The target is major capsid protein 1 from Acidianus filamentous virus 1: MAKLNRKLRQDSTDRYKTKLYLWRNLGGLIPEDMAISVTESITADWKQYNDMMSKVRNETLDILKTNKVATEDYIGYIAFAEELAHQVWKNKNSSPDPNTANEASKTDLESKYSDVYGLDVTVLDAIYNAVIPIIMGGGS

The starting binder is an antibody Fv: VH: QVQLVQSGAEVKKPGASVKVSCKAFGYTLPGYGVHWVRQAPGQGLEWVGWINIINGRTRYAQKFQGRVTMTRDTSISTAYMELSRLRSDDTAVYYCARKTSPDTFAFASWGQGTMVTVSS VL: DIQMTQSPSSVSASVGDRVTIACQASQYIANYLNWYQQRPGKAPQLLIYKASNLQSGVPSRFSGSGSGTDFTLTINSLQPEDFATYYCQQSARLAWTFGGGTKLEIK

This is the structural model for those sequences.
Amino acid sequence: MAKLNRKLRQDSTDRYKTKLYLWRNLGGLIPEDMAISVTESITADWKQYNDMMSKVRNETLDILKTNKVATEDYIGYIAFAEELAHQVWKNKNSSPDPNTANEASKTDLESKYSDVYGLDVTVLDAIYNAVIPIIMGGGS
Amino acid sequence: QVQLVQSGAEVKKPGASVKVSCKAFGYTLPGYGVHWVRQAPGQGLEWVGWINIINGRTRYAQKFQGRVTMTRDTSISTAYMELSRLRSDDTAVYYCARKTSPDTFAFASWGQGTMVTVSS
Amino acid sequence: DIQMTQSPSSVSASVGDRVTIACQASQYIANYLNWYQQRPGKAPQLLIYKASNLQSGVPSRFSGSGSGTDFTLTINSLQPEDFATYYCQQSARLAWTFGGGTKLEIK
């Protein structure tokens, strides 16, 4: 909290812009803890995070088109991809064993999104396999 | 462990409707859907549809589109399947089923079945 | 919808036999393939999930294999309680469709 308060005092306008940008560009479905975590990042980290999410979204759209996914399901798959990418990024930076944490994230999110939106799990698998190299740098 | 208890057997005439209930007892993970599967006498298992208990989203097998409606009442942990314009070939046992953990992607829990008989 | 083709439709076998049941999906389903056992007058019971994982309480004589579109259930050393009907089912995409079933009968 002390380190957060110091950054927020200098970056209050930048924090607001970062949170608003994530709301607008990530479909407005950002969990509160994800929004707080991004706001704690400095402005340089914000650009890197945004570039990463742009790549995730573009790869996801390509997968959806290739798999001839119905347009009404796009919102669910994109939300999955964005939430997954955030968890993989967090695991990379915070977990002592990111690969195990990423597999746990995969299991939890595939279950959640298939149950909530009725999505095809083989498409969710394809999105996972595309997201991992974007964030982890080409490793499995 | 999750236990699924269904409503009792029904006898209906052609053209009528039937509504089967499926109540969950015990611990359930939030967000899991309820699936409906039927089995005509001497025949195989046939997937009818799915409902998400929390948000009410549904998906129906093409064969039943326009005749089946799935609903839920979250206050009593109960899912419903209603099949309208019944025909004699709708005579079957109707099961509700759920997965019980995130990683199974399978029906680990089944209701006892509800016999629906459609006869003139 | 993904069509599931199960073979054979029936098998006659003796206690102690090894039985193999095949299941084929009309499109790629990775390993999202399940096997169920159904005794007469009872609800189906899960045997194997995600192609090869044994459900809790299922005897080790049951095993599953396969990936993609072709899957196999194997029962090693058939027991009297194994005479039932067996169904495969894909769980990759709604509708979660079933195979036609294989009735295993005592010879």

The site is a mostly helical, acidic surface running from target Thr107 to Asp125, with Asn67, Glu72 and Asp73 alongside and a short loop at Gly118 to Asp120. Binder residues are marked HC (heavy chain) or LC (light chain) and numbered sequentially along each chain; unmarked residues are the target's. Every structure and binding outcome here is a prediction from a modelled interface, and none is measured.

At the start, HC Arg59 forms a salt bridge with target Asp73, HC Lys99 with Asp115, and LC Arg93 with Asp120. HC Trp50 and LC Leu94 cover Gly118, while HC Phe105 and LC Tyr32 lie against Val121. Each design is built on and compared with the baseline, the best design so far.

In this binder, HC F105M + LC Y28T is predicted to reduce binding. HC Phe105 rests against Glu110 and Val121, whereas methionine only grazes Ser114, Asp115 and Val121. LC position 28 skims Thr122 either way. A flexible chain may cover this patch less well than a flat ring, though the mutations are not separated. Neither is kept.

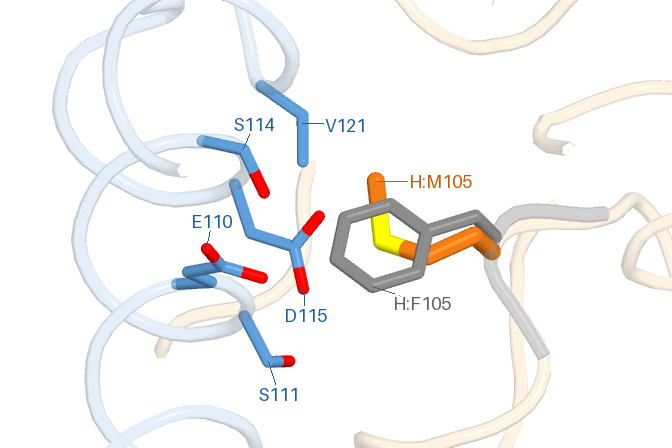
HC F105M near target Glu110, Ser114, Asp115 and Val121, with the old side chain gray, the new one orange and target residues blue. Throughout, dashed lines are the polar contacts of just the one model drawn; the description keeps to bonds found in a majority of the models.

From what the model says, HC R57Y + D103S + F105L likely diminishes binding greatly. In the baseline, HC Arg57 lies along Tyr117, HC Asp103 brushes Thr107, and HC Phe105 covers Glu110 and Val121. The variant cannot be placed reliably on the target, so its contacts offer no explanation, and it is dropped.

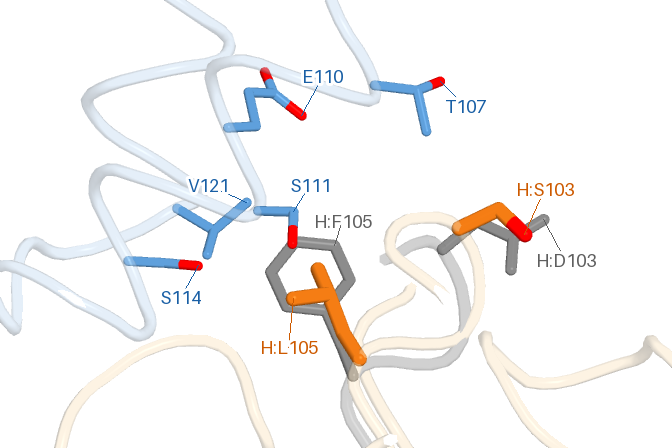
HC F105L + D103S beside target Thr107, Glu110, Ser111 and Val121.

In the HC W50N + HC K99S + LC L94H variant, predicted recognition of the target is far poorer. The mutations replace the hydrophobic cover over Gly118 with polar groups and remove the lysine that bonds to Ser111 and Asp115. Either loss could matter, but no dependable bound structure emerges. The baseline stands.

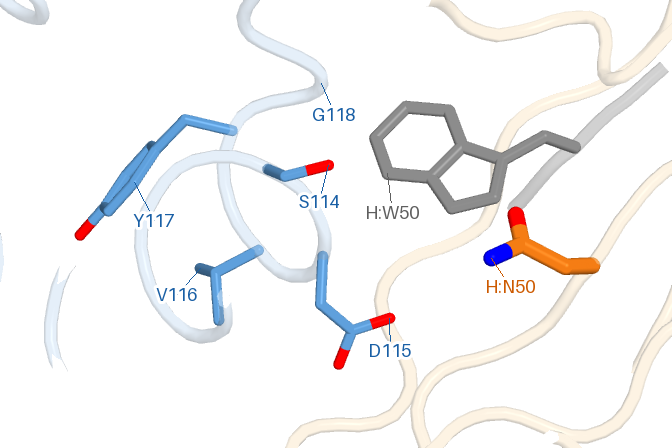
HC W50N beside the target stretch from Ser114 to Gly118.

HC N52S + R57F sharply reduces modelled binding and is discarded. HC Asn52 originally hydrogen-bonds to the Asp115 backbone, and HC Arg57 leans on Tyr117. Phenylalanine gives up a positive charge near an acidic surface, which may be costly, but the new arrangement is too uncertain to assign a cause.

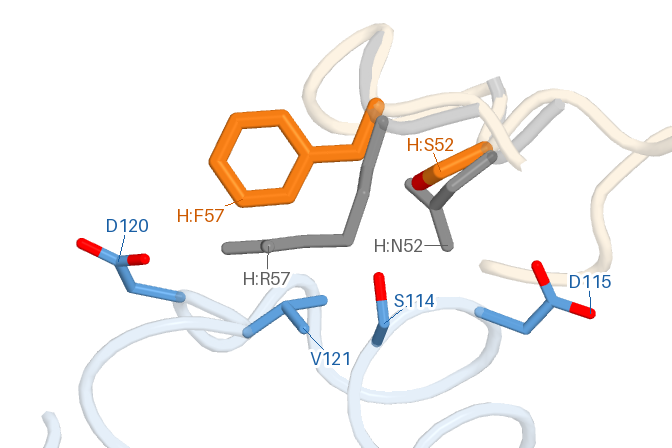
HC R57F + N52S, with the old binder laid onto the new pose, near target Ser114, Asp115, Asp120 and Val121.

According to the model, HC W50R + HC F105H + LC R93N likely weakens binding by a wide margin. It changes the ring over Gly118, the ring against Val121 and the charge paired with Asp120 all at once. No trustworthy binding geometry results, leaving their shares unknown. The starting design remains the baseline.

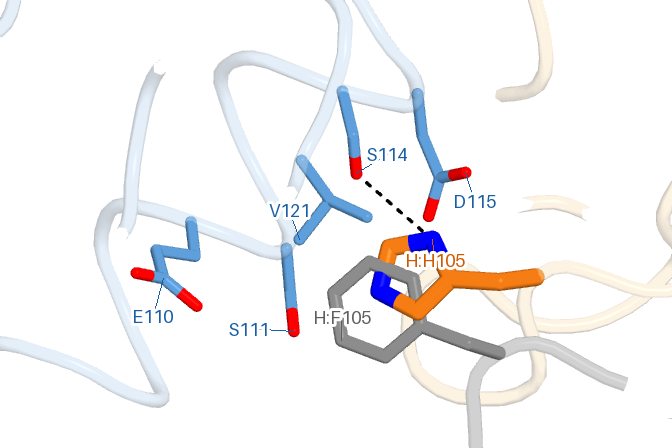
HC F105H among target Glu110, Ser111, Ser114, Asp115 and Val121.

With HC R57W + LC I29L, computed recognition is poorer. Tryptophan keeps the arginine's contact with Tyr117 and also reaches Met1 and Val116, while LC position 29 stays marginal. However, HC Trp50 comes off Gly118, HC Asn55 loses its hydrogen bond to the Val116 backbone, and HC Arg59 loses Asp73. The bulky ring seems to gain contact at its neighbours' expense, and the pair is set aside.

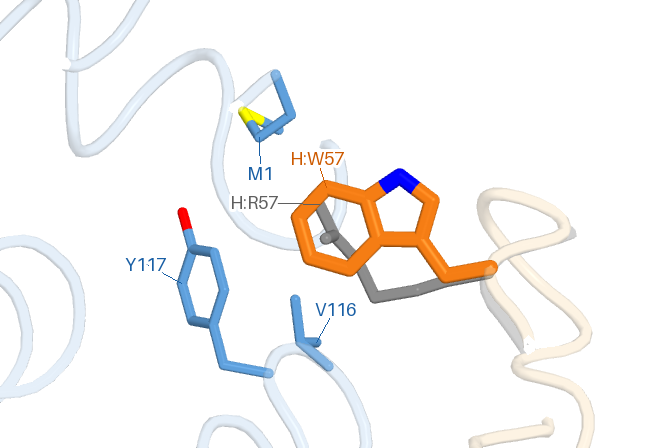
HC R57W, with the old binder laid onto the new pose, near target Met1, Val116 and Tyr117.

In this binder, HC A106G + LC A30S slightly boosts predicted binding. HC position 106 has no lasting contact with the target before or after, and LC position 30 only skirts Thr122 and Asp125 as either residue. The contacts do not explain the gain. Both mutations enter the baseline.

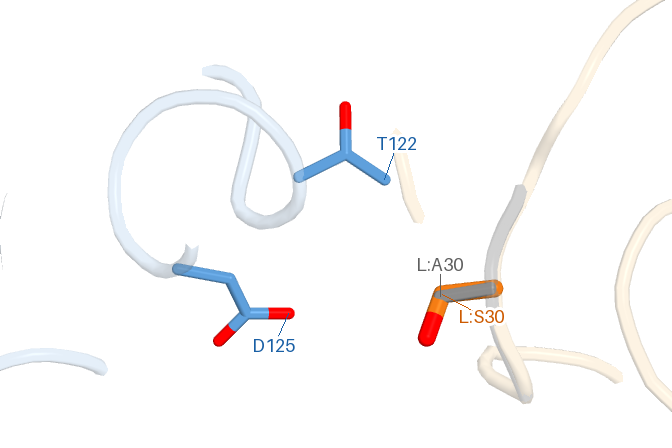
LC A30S beside target Thr122 and Asp125.

The model indicates that HC N52S + LC S30A + LC L94K likely enhances binding. At HC position 52, the shorter serine moves the hydrogen bond from the backbone of Asp115 to that of Val116, and both it and HC Ile54 now sit against that valine. Where LC Leu94 covered Gly118, LC Lys94 bonds to Asp120 through its own backbone, so the new charge need not be the reason. LC position 30 returns to alanine, without steady contact.

A closer fit around Val116 is a plausible cause, though not an isolated one. Since serine is accommodated here, the earlier loss with HC N52S + R57F more likely reflects the phenylalanine or the combination. This design becomes the baseline.

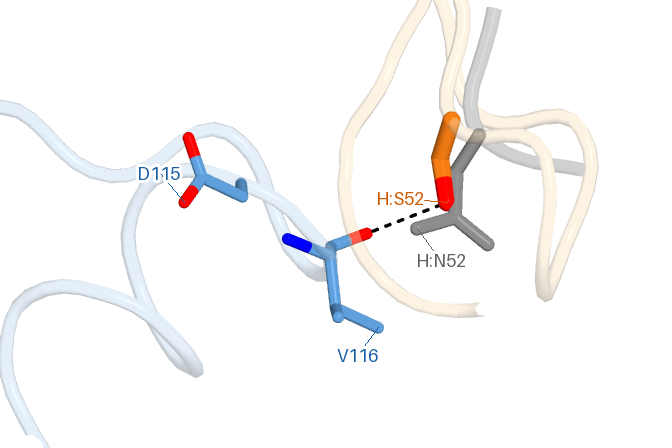
HC N52S beside target Asp115 and Val116.

In the LC R93H + W96S variant, recognition is expected to be much poorer. Histidine, shorter and mostly neutral, trades the arginine's salt bridge and packing with Asp120 for a glancing contact. Serine loses the tryptophan's faint touch on Ser114. The heavy chain also loosens around Val116 and Tyr117, suggesting a broader shift. Neither mutation is retained.

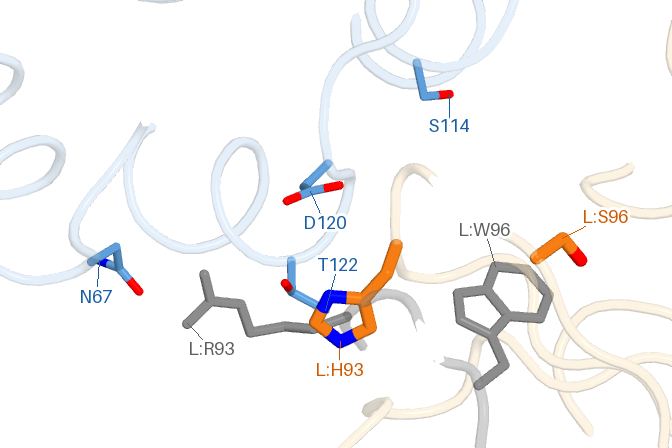
LC R93H + W96S near target Asn67, Ser114, Asp120 and Thr122.

HC G31K + R59Y does not appreciably alter predicted binding. Neither new side chain holds onto the target, so the light contacts of HC Gly31 and the bridge from HC Arg59 to Asp73 disappear. Meanwhile HC Trp50 gains Tyr117, and LC Arg93 and LC Lys94 bond to the backbones of Asn67 and Gly118 respectively, which may compensate. The baseline is unchanged.

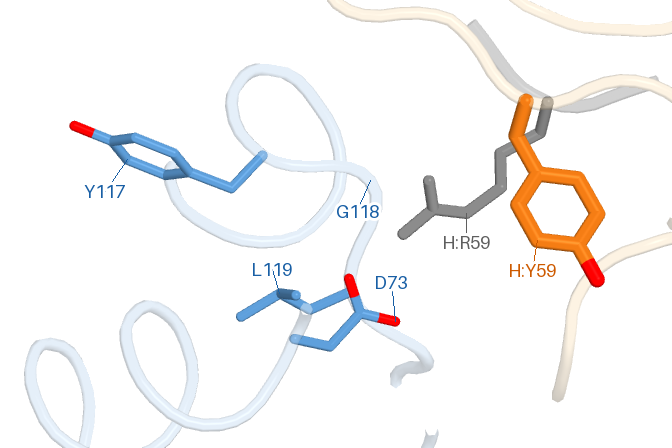
HC R59Y near target Asp73, Tyr117, Gly118 and Leu119.

From what the model says, HC L29E + G33A likely enhances binding a little. Alanine's added methyl group turns a marginal approach to Asp115 into packing, and HC Trp50 picks up Tyr117. HC position 29 has no regular target contact in either form, making the alanine the likelier contributor, although it is not tested alone. Both are carried forward.

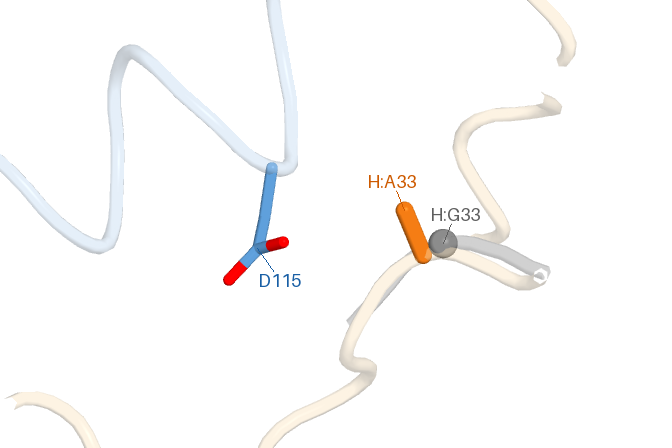
HC G33A beside target Asp115.

For HC D103R + F105L, modelled recognition is poorer. HC position 103 just reaches Thr107 with either charge. Leucine keeps Val121 but lacks the phenylalanine's contact with Ser114. As with methionine, an aliphatic side chain appears to cover less of this patch than the ring does, though the charge reversal may contribute. The baseline holds.

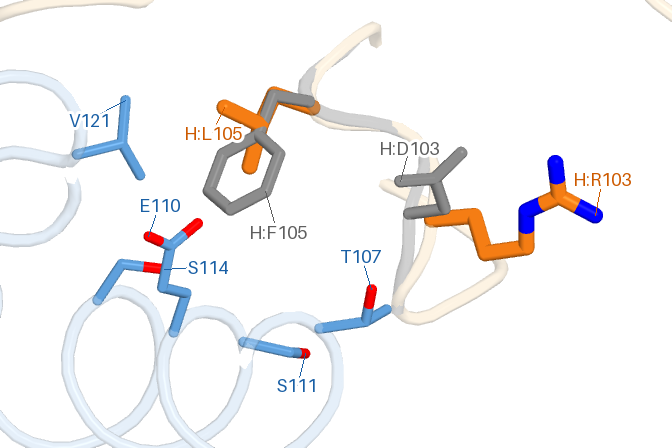
HC F105L + D103R near target Thr107, Glu110, Ser114 and Val121.

In this binder, HC P102T + LC R93N is predicted to reduce binding severely. Threonine bonds to Asp108 and presses on Ser111, both of which proline only brushes. Asparagine stays against Asp120 but cannot form a salt bridge, while HC Ser52 loses its bond to Val116 and HC Arg59 its bridge to Asp73. The local gains apparently fail to offset these losses, and the design is dropped.

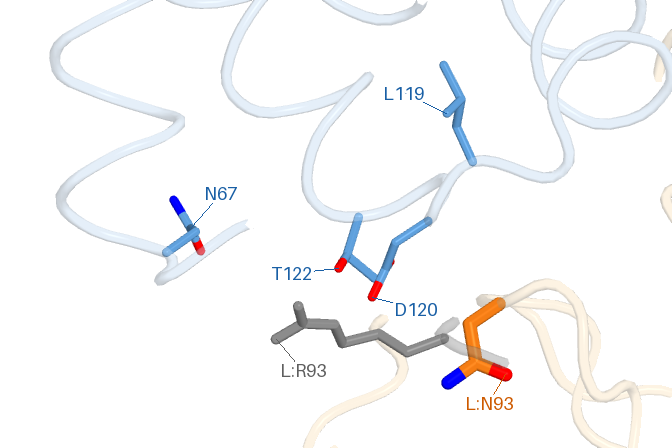
LC R93N near target Asn67, Leu119, Asp120 and Thr122.

By the model's account, HC R59Y + LC A92N likely diminishes binding greatly. LC Asn92 keeps alanine's backbone bond to Val121 and adds hydrogen bonds around Val121 and Thr122, yet HC Trp50 and HC Ser52 both lose Val116. Tyrosine again forfeits Asp73. Because HC R59Y is tolerated in an earlier pairing, suspicion falls on the larger asparagine shifting the fit, though the backgrounds differ. Neither is adopted.

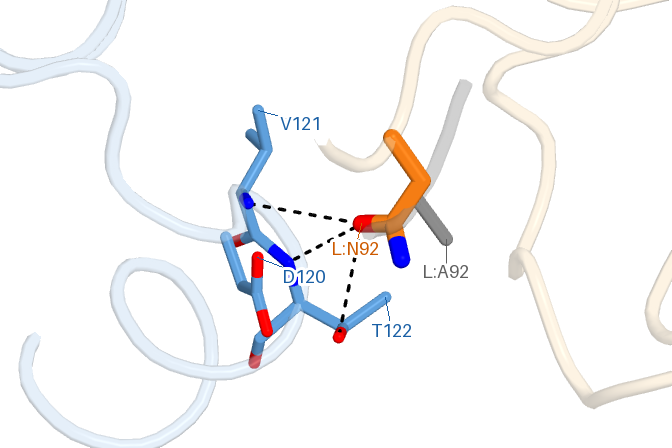
LC A92N beside target Asp120, Val121 and Thr122.

In the LC S91N + W96H variant, predicted recognition is poorer. LC position 91 remains at the fringe of Val121, and histidine loses the tryptophan's slight contact with Ser114. HC Arg57 comes away from Tyr117 and HC Phe105 from Ser114, despite new hydrogen bonds elsewhere. These light-chain positions may support the loops that do the contacting, and they keep their original residues.

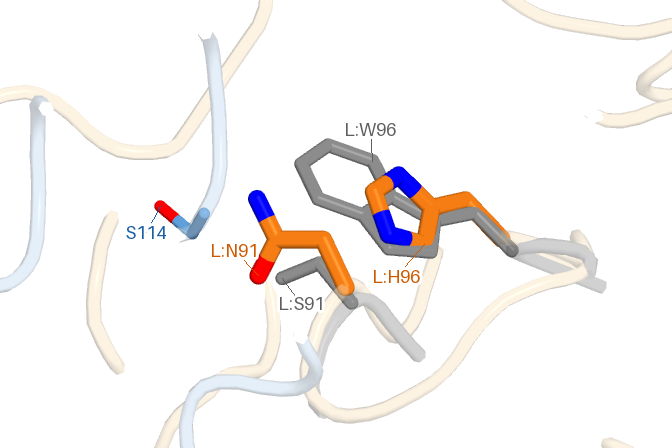
LC S91N + W96H near target Ser114.

HC Y32H + LC I29S leaves computed binding about the same. Histidine settles against Asp115 and Val116, whereas tyrosine only grazes Ser111 and Asp115, and LC position 29 still skims Thr122. LC Arg93 loses its salt bridge, perhaps balanced by new hydrogen bonds from LC Tyr32 to Glu110 and from LC Lys94 to Ser114. The baseline stays.

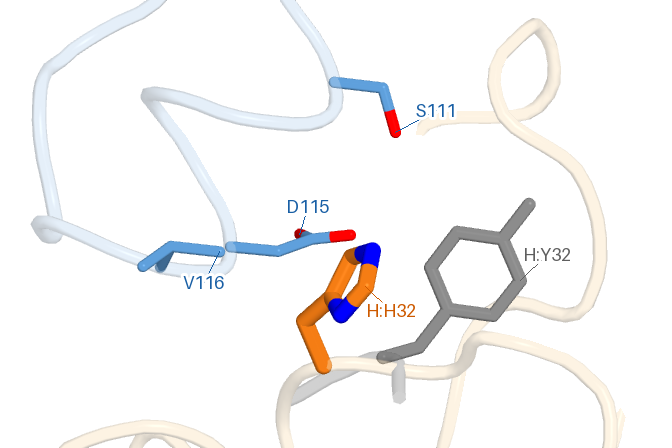
HC Y32H beside target Ser111, Asp115 and Val116.

The model suggests that HC A33R + K99N likely weakens binding drastically. A long arginine replaces the alanine tucked against Asp115, and a neutral asparagine replaces the lysine paired with that aspartate. Crowding and a lost charge pair are both plausible, but there is no reliable complex in which to check them. The design is not kept.

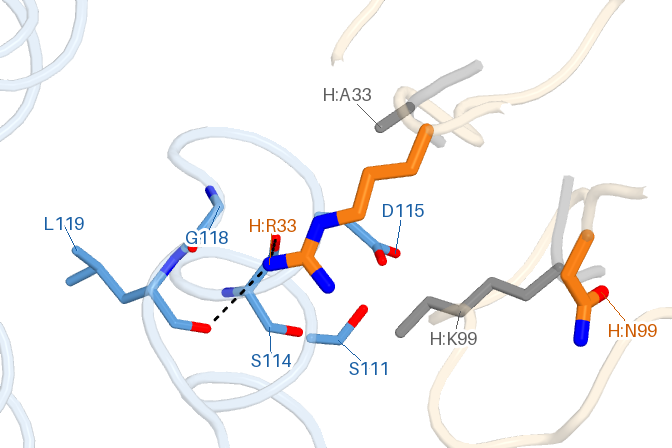
HC A33R + K99N near target Ser111, Ser114, Asp115, Gly118 and Leu119.

The best design overall carries HC L29E + G33A + N52S + A106G and LC L94K. Its interface is modelled with confidence, and it is predicted to bind far better than the start.

Its sequence is: VH: QVQLVQSGAEVKKPGASVKVSCKAFGYTEPGYAVHWVRQAPGQGLEWVGWISIINGRTRYAQKFQGRVTMTRDTSISTAYMELSRLRSDDTAVYYCARKTSPDTFGFASWGQGTMVTVSS VL: DIQMTQSPSSVSASVGDRVTIACQASQYIANYLNWYQQRPGKAPQLLIYKASNLQSGVPSRFSGSGSGTDFTLTINSLQPEDFATYYCQQSARKAWTFGGGTKLEIK

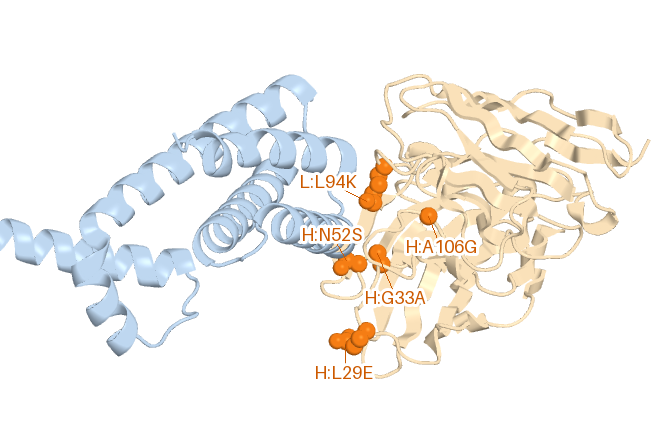
The whole final complex, with the target pale blue, the binder pale orange and side chains that differ from the start as orange spheres.

The predictions favor a binder that meets this target's aspartates with long, positive side chains: HC Lys99 at Asp115, LC Arg93 at Asp120, and HC Arg57 and HC Arg59 at Asp73. Every design replacing HC Arg57, HC Lys99 or LC Arg93 fares worse, though always alongside other mutations. Charge is probably only part of their value, since the LC Arg93 salt bridge can lapse without a net cost. HC Arg59 is replaceable in one setting where other contacts form.

Between these charges, the predictions favor aromatic cover from HC Trp50 over Val116 to Gly118, HC Phe105 over Ser114 and Val121, and LC Tyr32 over Val121, Thr122 and Asp125. Small residues suit the close approaches, with HC Ala33 against Asp115 and HC Ser52 against Val116, where HC Ile54 adds packing and HC Asn55 a hydrogen bond. LC Ala92 and LC Lys94 bond through their backbones to Val121 and Asp120.

The models argue against aromatic replacements at HC position 57, against exchanging HC Phe105 for methionine, leucine or histidine, and against shrinking LC Trp96 merely because it makes little direct contact. Added hydrogen bonds or bulk tend to accompany weaker predicted binding when the heavy chain also loses its hold on Val116 to Gly118, so any new contact is best weighed against what happens along that stretch.